# A nanobody at the helical face of bis(5'-adenosyl)-triphosphatase

A histidine sits on a helix of bis(5'-adenosyl)-triphosphatase from Spiruromorpha, at a site that mixes small hydrophobic side chains with charged ones. What should a nanobody bring to such a surface?

Target sequence: MYDFGEHSIASEFVFYRTAYSFCFVNRCPVLVGHVLVCPIRKVTRLTELSNLETSDLFITAKRIQAMLEAHYGTTSSTVCVQDGPESGQTVSHVHIHILPRRKGDFGGNADNVYHELAEHDKPGSEKKFRDKKEMQEEAEVYRSILAKANS

Starting nanobody: QVQLVESGGGLVQPGGSLRLSCAASGFSLRWYGMGWFRQDPGKEREFVAALSWDGDRAAYADSVKGRFTISRDNAKNTLYLQMNNPKPEDTAVYYCARFLNLQRPTLPEEYDYWGQGTQVTVSS

The two are predicted to dock like this:
Amino acid sequence: MYDFGEHSIASEFVFYRTAYSFCFVNRCPVLVGHVLVCPIRKVTRLTELSNLETSDLFITAKRIQAMLEAHYGTTSSTVCVQDGPESGQTVSHVHIHILPRRKGDFGGNADNVYHELAEHDKPGSEKKFRDKKEMQEEAEVYRSILAKANS
Amino acid sequence: QVQLVESGGGLVQPGGSLRLSCAASGFSLRWYGMGWFRQDPGKEREFVAALSWDGDRAAYADSVKGRFTISRDNAKNTLYLQMNNPKPEDTAVYYCARFLNLQRPTLPEEYDYWGQGTQVTVSS
């Protein structure tokens, strides 16, 4: 179990961890491969991270981005942090979004990612949460890839 | 518990057709790229075809392009190779394989699990 704001993330949805960070699959991804990278310590703002936590977080995100691009056969990603409520942060815990980008995603409107992320987190919008088996399967894919890369 | 089991091999006449199946278990096919390779005794495995996780991108060896078609059925967790107009040089053991990364699908080292193979013999 890992804390993500006021939520608990079950270990079967976590596919990678370091001394300072953990990575998990998204319950309501806006694109295939939309994952989150999060410091283990519950910290609300980027500026509250230590230098070690910051370095580890972004090195981890870079590694996950590379894995996802290779796996899905893509060459672009959106990597972003919504830091603070005015930027769209709805869970009070630093998290990096990683979205592998494909030609023609969002109907060819590349900037629509900002709208989709904002709508994704809004209360009252009808969200289609995917089932836990699908989430477990996705996490296992990434675990297998990352384990092989370390050997 | 990842398993890939090929079937549908056998004897076929030149100009005929044959469909190979690869039943996957222990994982969901929809998350992975998949490929077909073939091998004669004493030779290296030769790339035949690959299909991306979403089915949108297929790659074929030049020797089979236009004759073979790779496809998938996620509901049955099964990969297929439709072999139309086979030639005697297509005679080989055919292997289905799971593609871990989608970088170089023609290279056998990019695949992490392999089936036992099914023999295809094209009579001359």

All structures and outcomes here are computed rather than measured, so real binding may differ. Numbering is sequential along each chain and follows no antibody scheme.

The histidine is target H71, which forms backbone hydrogen bonds with the binder's CDR1 and CDR3 loops. Each variant is made from the running best and compared with it. Substitutions are always in the binder.

## CDR3 near target K148

Binder D112, in CDR3, only grazes target K148. What does D112W do?

Result: Predicted affinity decreases, and the starting design stays. The variant has no reliable pose, so contacts cannot explain the loss.

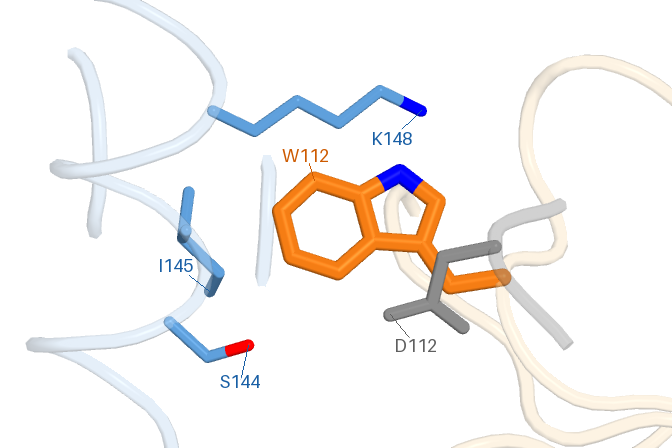
D112W beside target S144, I145 and K148, with the old side chain gray, the new one orange and target residues blue. Only one of the repeated predictions is pictured each time, with dashes for its possible hydrogen bonds; the description keeps to bonds found in a majority of the models.

Binder L100 rests against target I145 and K148 and makes a backbone hydrogen bond to H71. How does L100W fare?

Result: The calculation disfavors it and cannot place the binder with confidence. The larger ring may be hard to seat in these surroundings.

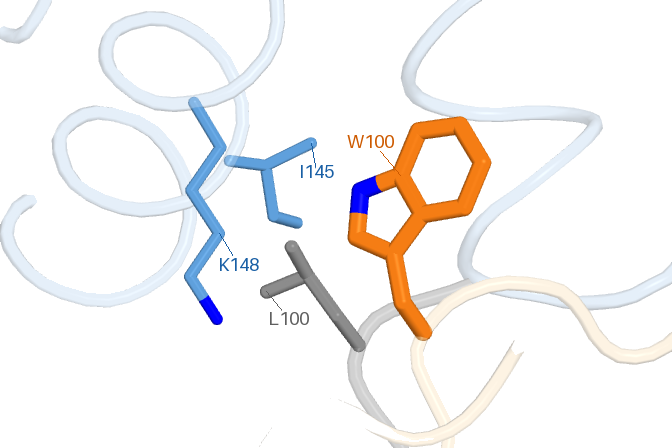
L100W near target I145 and K148.

## CDR1 near target V141

Binder Y32 lies against target V141. What follows from Y32D?

Result: Computed binding goes down, and the pose is uncertain. A short, charged carboxylate is probably a poor partner for valine.

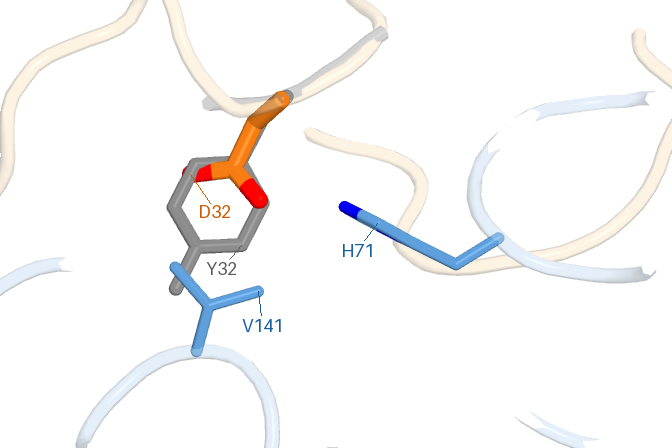
Y32D, laid onto the earlier pose, with target H71 and V141.

Take the same tyrosine on target V141. What about Y32W?

Result: Predicted affinity increases, making this the running best. W32 reaches target H71 and I145 as well as V141. Binder S28 loses its hydrogen bond to target E137, and binder L100 leaves I145, but the broader ring plausibly covers enough nonpolar surface to compensate.

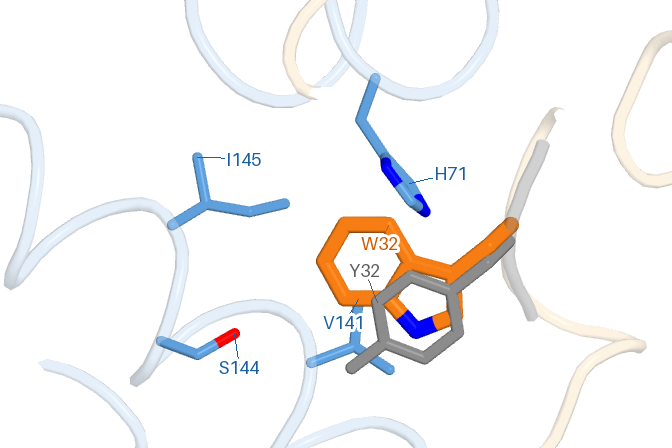
Y32W among target H71, V141, S144 and I145.

Next door, binder W31 touches target E134, E137, E138 and V141, with a hydrogen bond to E137 and a backbone one to H71. What does W31H change?

Result: Predicted affinity is lower, with no dependable pose. Histidine can still donate a hydrogen bond, but is probably too small to span this stretch of helix.

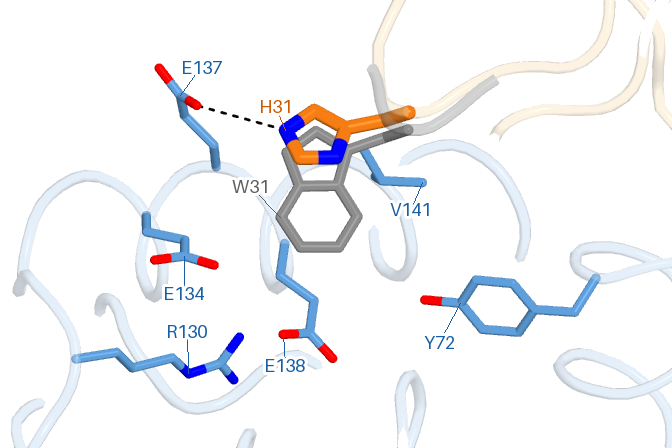
W31H with target E134, E137, E138 and V141.

## Around target A70, E134 and E137

Binder N101, in CDR3, just brushes target A70. How does N101L compare?

Result: Computed binding goes down. The binder's placement is unsure, leaving the cause open.

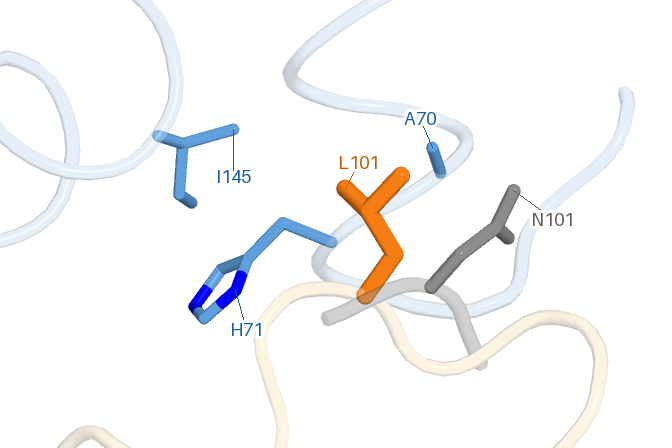
N101L near target A70, H71 and I145.

Binder S28 now makes only glancing contact with target E137. What happens with S28R?

Result: Predicted affinity is about the same, so serine stays. Arginine forms a salt bridge with E137, but the cost of desolvating and ordering a long side chain may cancel the gain.

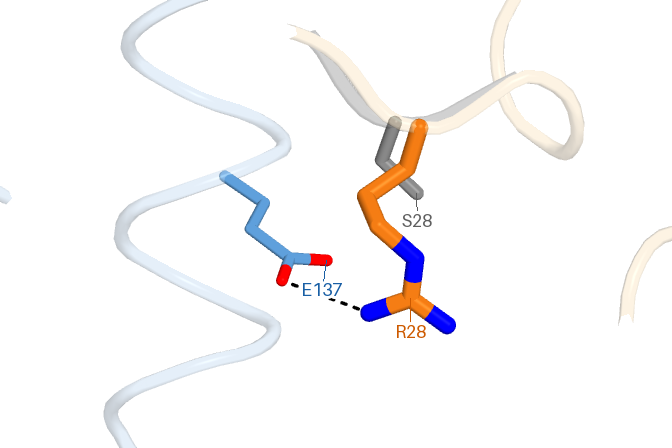
S28R beside target E137.

Binder R30 forms a salt bridge with target E134, while binder W53, in CDR2, leans on target V32 and Y72. What comes of R30Y/W53G?

Result: Predicted affinity decreases sharply, and no trustworthy pose emerges. Losing the charge, losing the large ring, or both could be responsible.

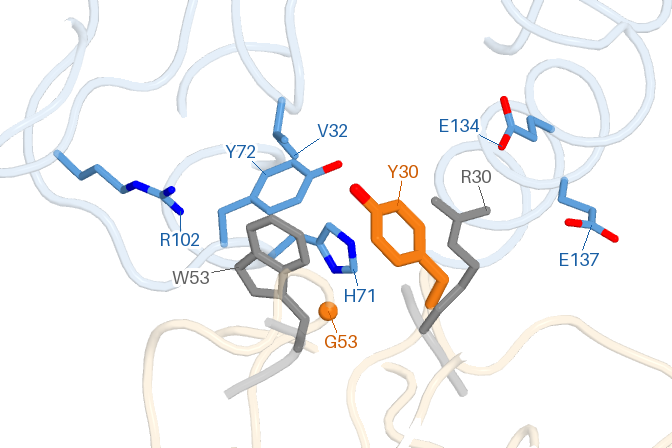
R30Y/W53G with target V32, Y72, R102 and E134.

## CDR1 and CDR3 along the target's C-terminal helix

With W32 in place, binder L100 rests only on target K148. What does L100W do in this setting?

Result: Predicted affinity is higher, and Y32W/L100W becomes the running best. W100 contacts target A70, H71 and I145 and makes a backbone hydrogen bond to H71, while binder W32 gives up its H71 contact. The same substitution is disfavored alongside Y32, so position 32 apparently influences how this ring can sit.

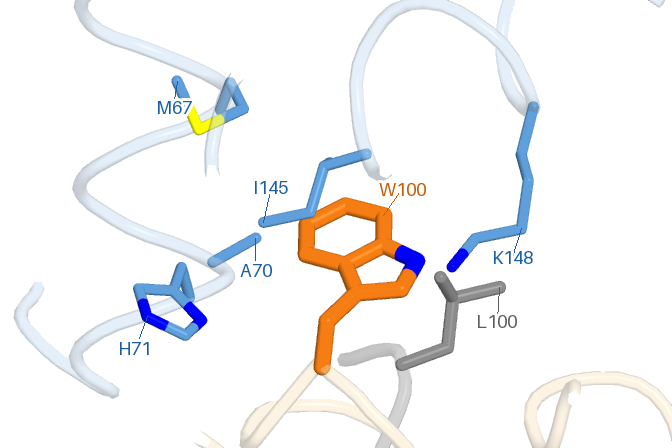
L100W among target M67, A70, H71, I145 and K148.

Binder W32 now lies on target V141 and S144, and binder W100 on A70, H71 and I145. Where does W32S/W100L lead?

Result: Computed binding goes far down, without a reliable pose. Leucine at 100 is compatible with a defined interface when W32 is present, which suggests that the small serine accounts for part of the loss.

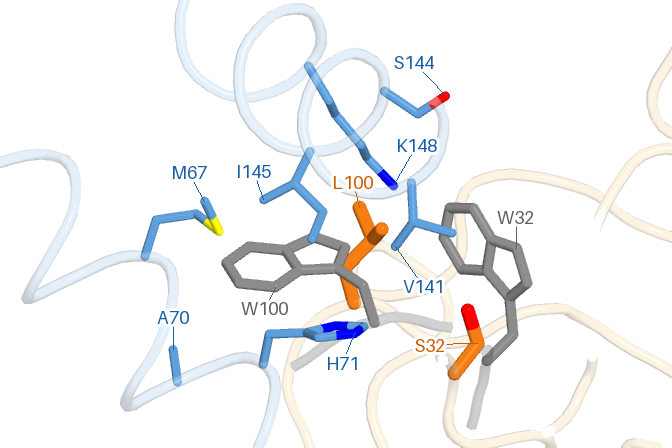
W32S/W100L with target A70, H71, V141, S144 and I145.

Binder S28 still only skims target E137. How is S28Y received?

Result: The calculation strongly disfavors it and settles on no clear pose. Since flexible arginine is tolerated, the trouble may be the rigid ring more than size alone.

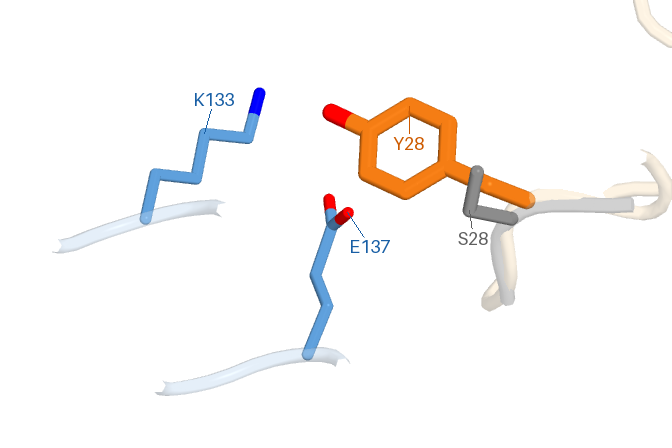
S28Y, laid onto the earlier pose, near target K133 and E137.

Binder F99 has no lasting target contact, while binder D112 now lies against target K148 in a salt bridge. What is the effect of F99L/D112W?

Result: Predicted affinity increases greatly, and both substitutions join the running best. W112 trades the salt bridge for packing against target I145 and K148, and L99 still lacks a stable target contact.

Elsewhere, binder W32, N101 and Q103 gain contacts with target H71, A70 and E69, respectively. Binder W100 stops packing against H71, as do binder R57 and L102 against target G73. W112 may extend the hydrophobic patch around I145. Yet D112W alone is disfavored in the starting design, so the gain could depend on L99, the tryptophans added since, or both.

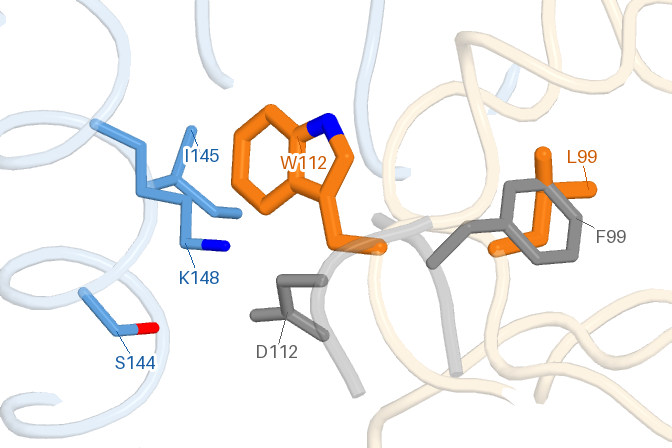
F99L/D112W with target S144, I145 and K148.

Binder W32 again spans target H71, V141 and I145. What would you expect of W32V?

Result: Predicted affinity is much lower. Valine keeps H71 and V141 but misses I145. Binder W31 also loses its hydrogen bond to target E137, and binder Q103 its contact with target E69. This position seems to need reach as well as hydrophobicity.

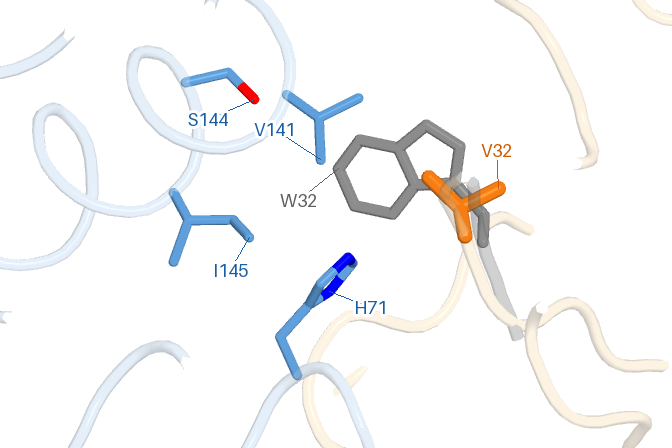
W32V among target H71, V141, S144 and I145.

## The target's glutamates

Binder Q103 touches target E69, A70 and G73 and hydrogen-bonds to the backbone of T74. What does Q103R bring?

Result: Computed binding holds roughly level, and glutamine stays. Arginine keeps the packing and exchanges the hydrogen bond for a salt bridge with E69, apparently an even trade.

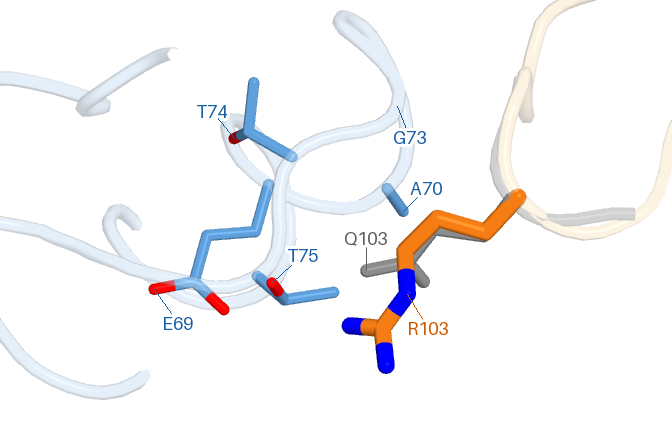
Q103R near target E69, A70, G73 and T74.

Binder R30 lies along target E134 and pairs with its charge. How does R30H turn out?

Result: Predicted affinity decreases steeply, and the pose is unreliable. Histidine is shorter and mostly neutral, so it probably cannot maintain the salt bridge.

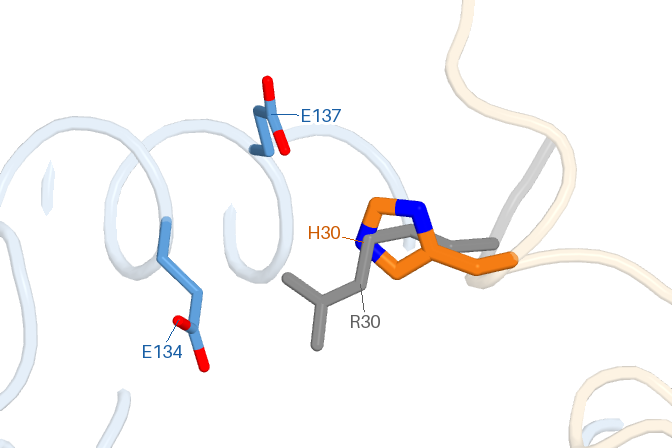
R30H, laid onto the earlier pose, with target E134 and E137.

Return to binder S28 and its faint contact with target E137. What about S28T?

Result: Predicted affinity is essentially unchanged, and the running best stands. Threonine both touches E137 and hydrogen-bonds to it. As with arginine, an added polar contact here seems worth little.

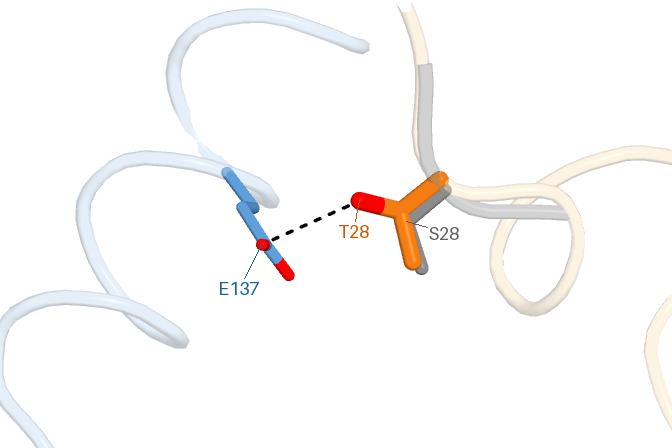
S28T beside target E137.

## CDR3 along target A70 to G73

Binder N101 now sits against target A70. What happens with N101I?

Result: Computed binding goes down markedly. Isoleucine touches both A70 and H71, but its neighbors change partners. Binder W100 trades target A70 for K148, binder L102 trades target H71 for G73, and binder Q103 loses target E69. Taken with N101L, this suggests that a branched hydrophobic side chain here disturbs how the loop sits.

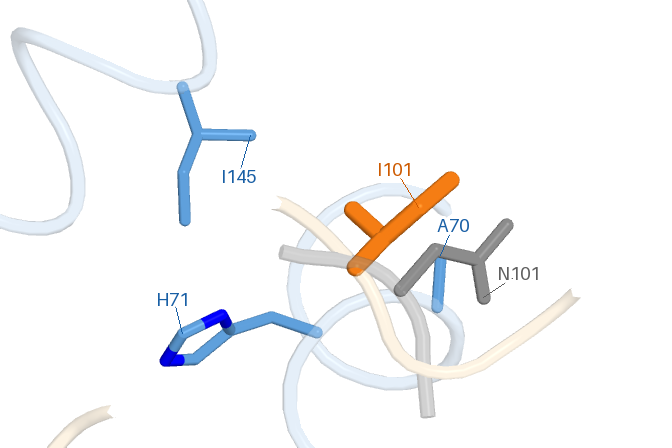
N101I near target A70, H71 and I145.

Binder L102 contacts target H71 and Y72, and its backbone hydrogen-bonds to that of A70. How does L102F compare?

Result: The calculation has no clear preference, so leucine stays. Phenylalanine keeps the backbone bond but loses the packing, suggesting that the main chain matters more here than the side chain.

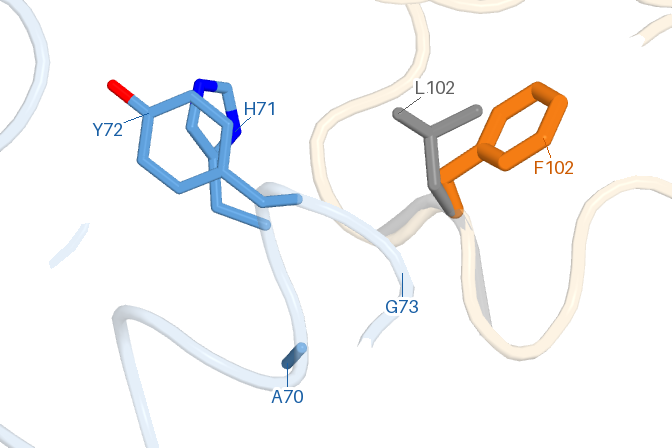
L102F with target A70, H71, Y72 and G73.

## The whole interface

The best design overall is Y32W/F99L/L100W/D112W. Its predicted affinity is far higher than that of the starting nanobody, and its interface is modelled with confidence.

Final nanobody: QVQLVESGGGLVQPGGSLRLSCAASGFSLRWWGMGWFRQDPGKEREFVAALSWDGDRAAYADSVKGRFTISRDNAKNTLYLQMNNPKPEDTAVYYCARLWNLQRPTLPEEYWYWGQGTQVTVSS

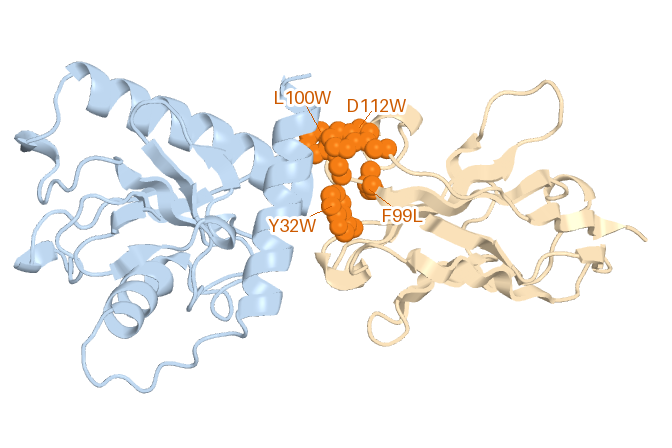
The final complex, with the target pale blue, the binder pale orange and side chains that differ from the start as orange spheres.

What, then, does this target want? The predictions favor tryptophans at binder positions 31, 32, 100 and 112, covering target H71 and the helix from E134 to K148. They favor them in combination: W100 alongside W32, and W112 with both of those and L99. They also favor arginine at binder position 30, opposite target E134, and asparagine at 101, beside the backbone bond from binder L102 to target A70.

CDR2 completes the modelled interface, with binder W53 on target V32 and Y72, binder D54 paired with target R102, and binder R57 bonded to the target backbone at Y72 and G73. None of these is tested alone.

Extra polar contacts from binder positions 28 and 103 bring no clear predicted gain. The calculations argue against smaller side chains at 31 and 32, histidine at 30, tyrosine at 28, and leucine or isoleucine at 101.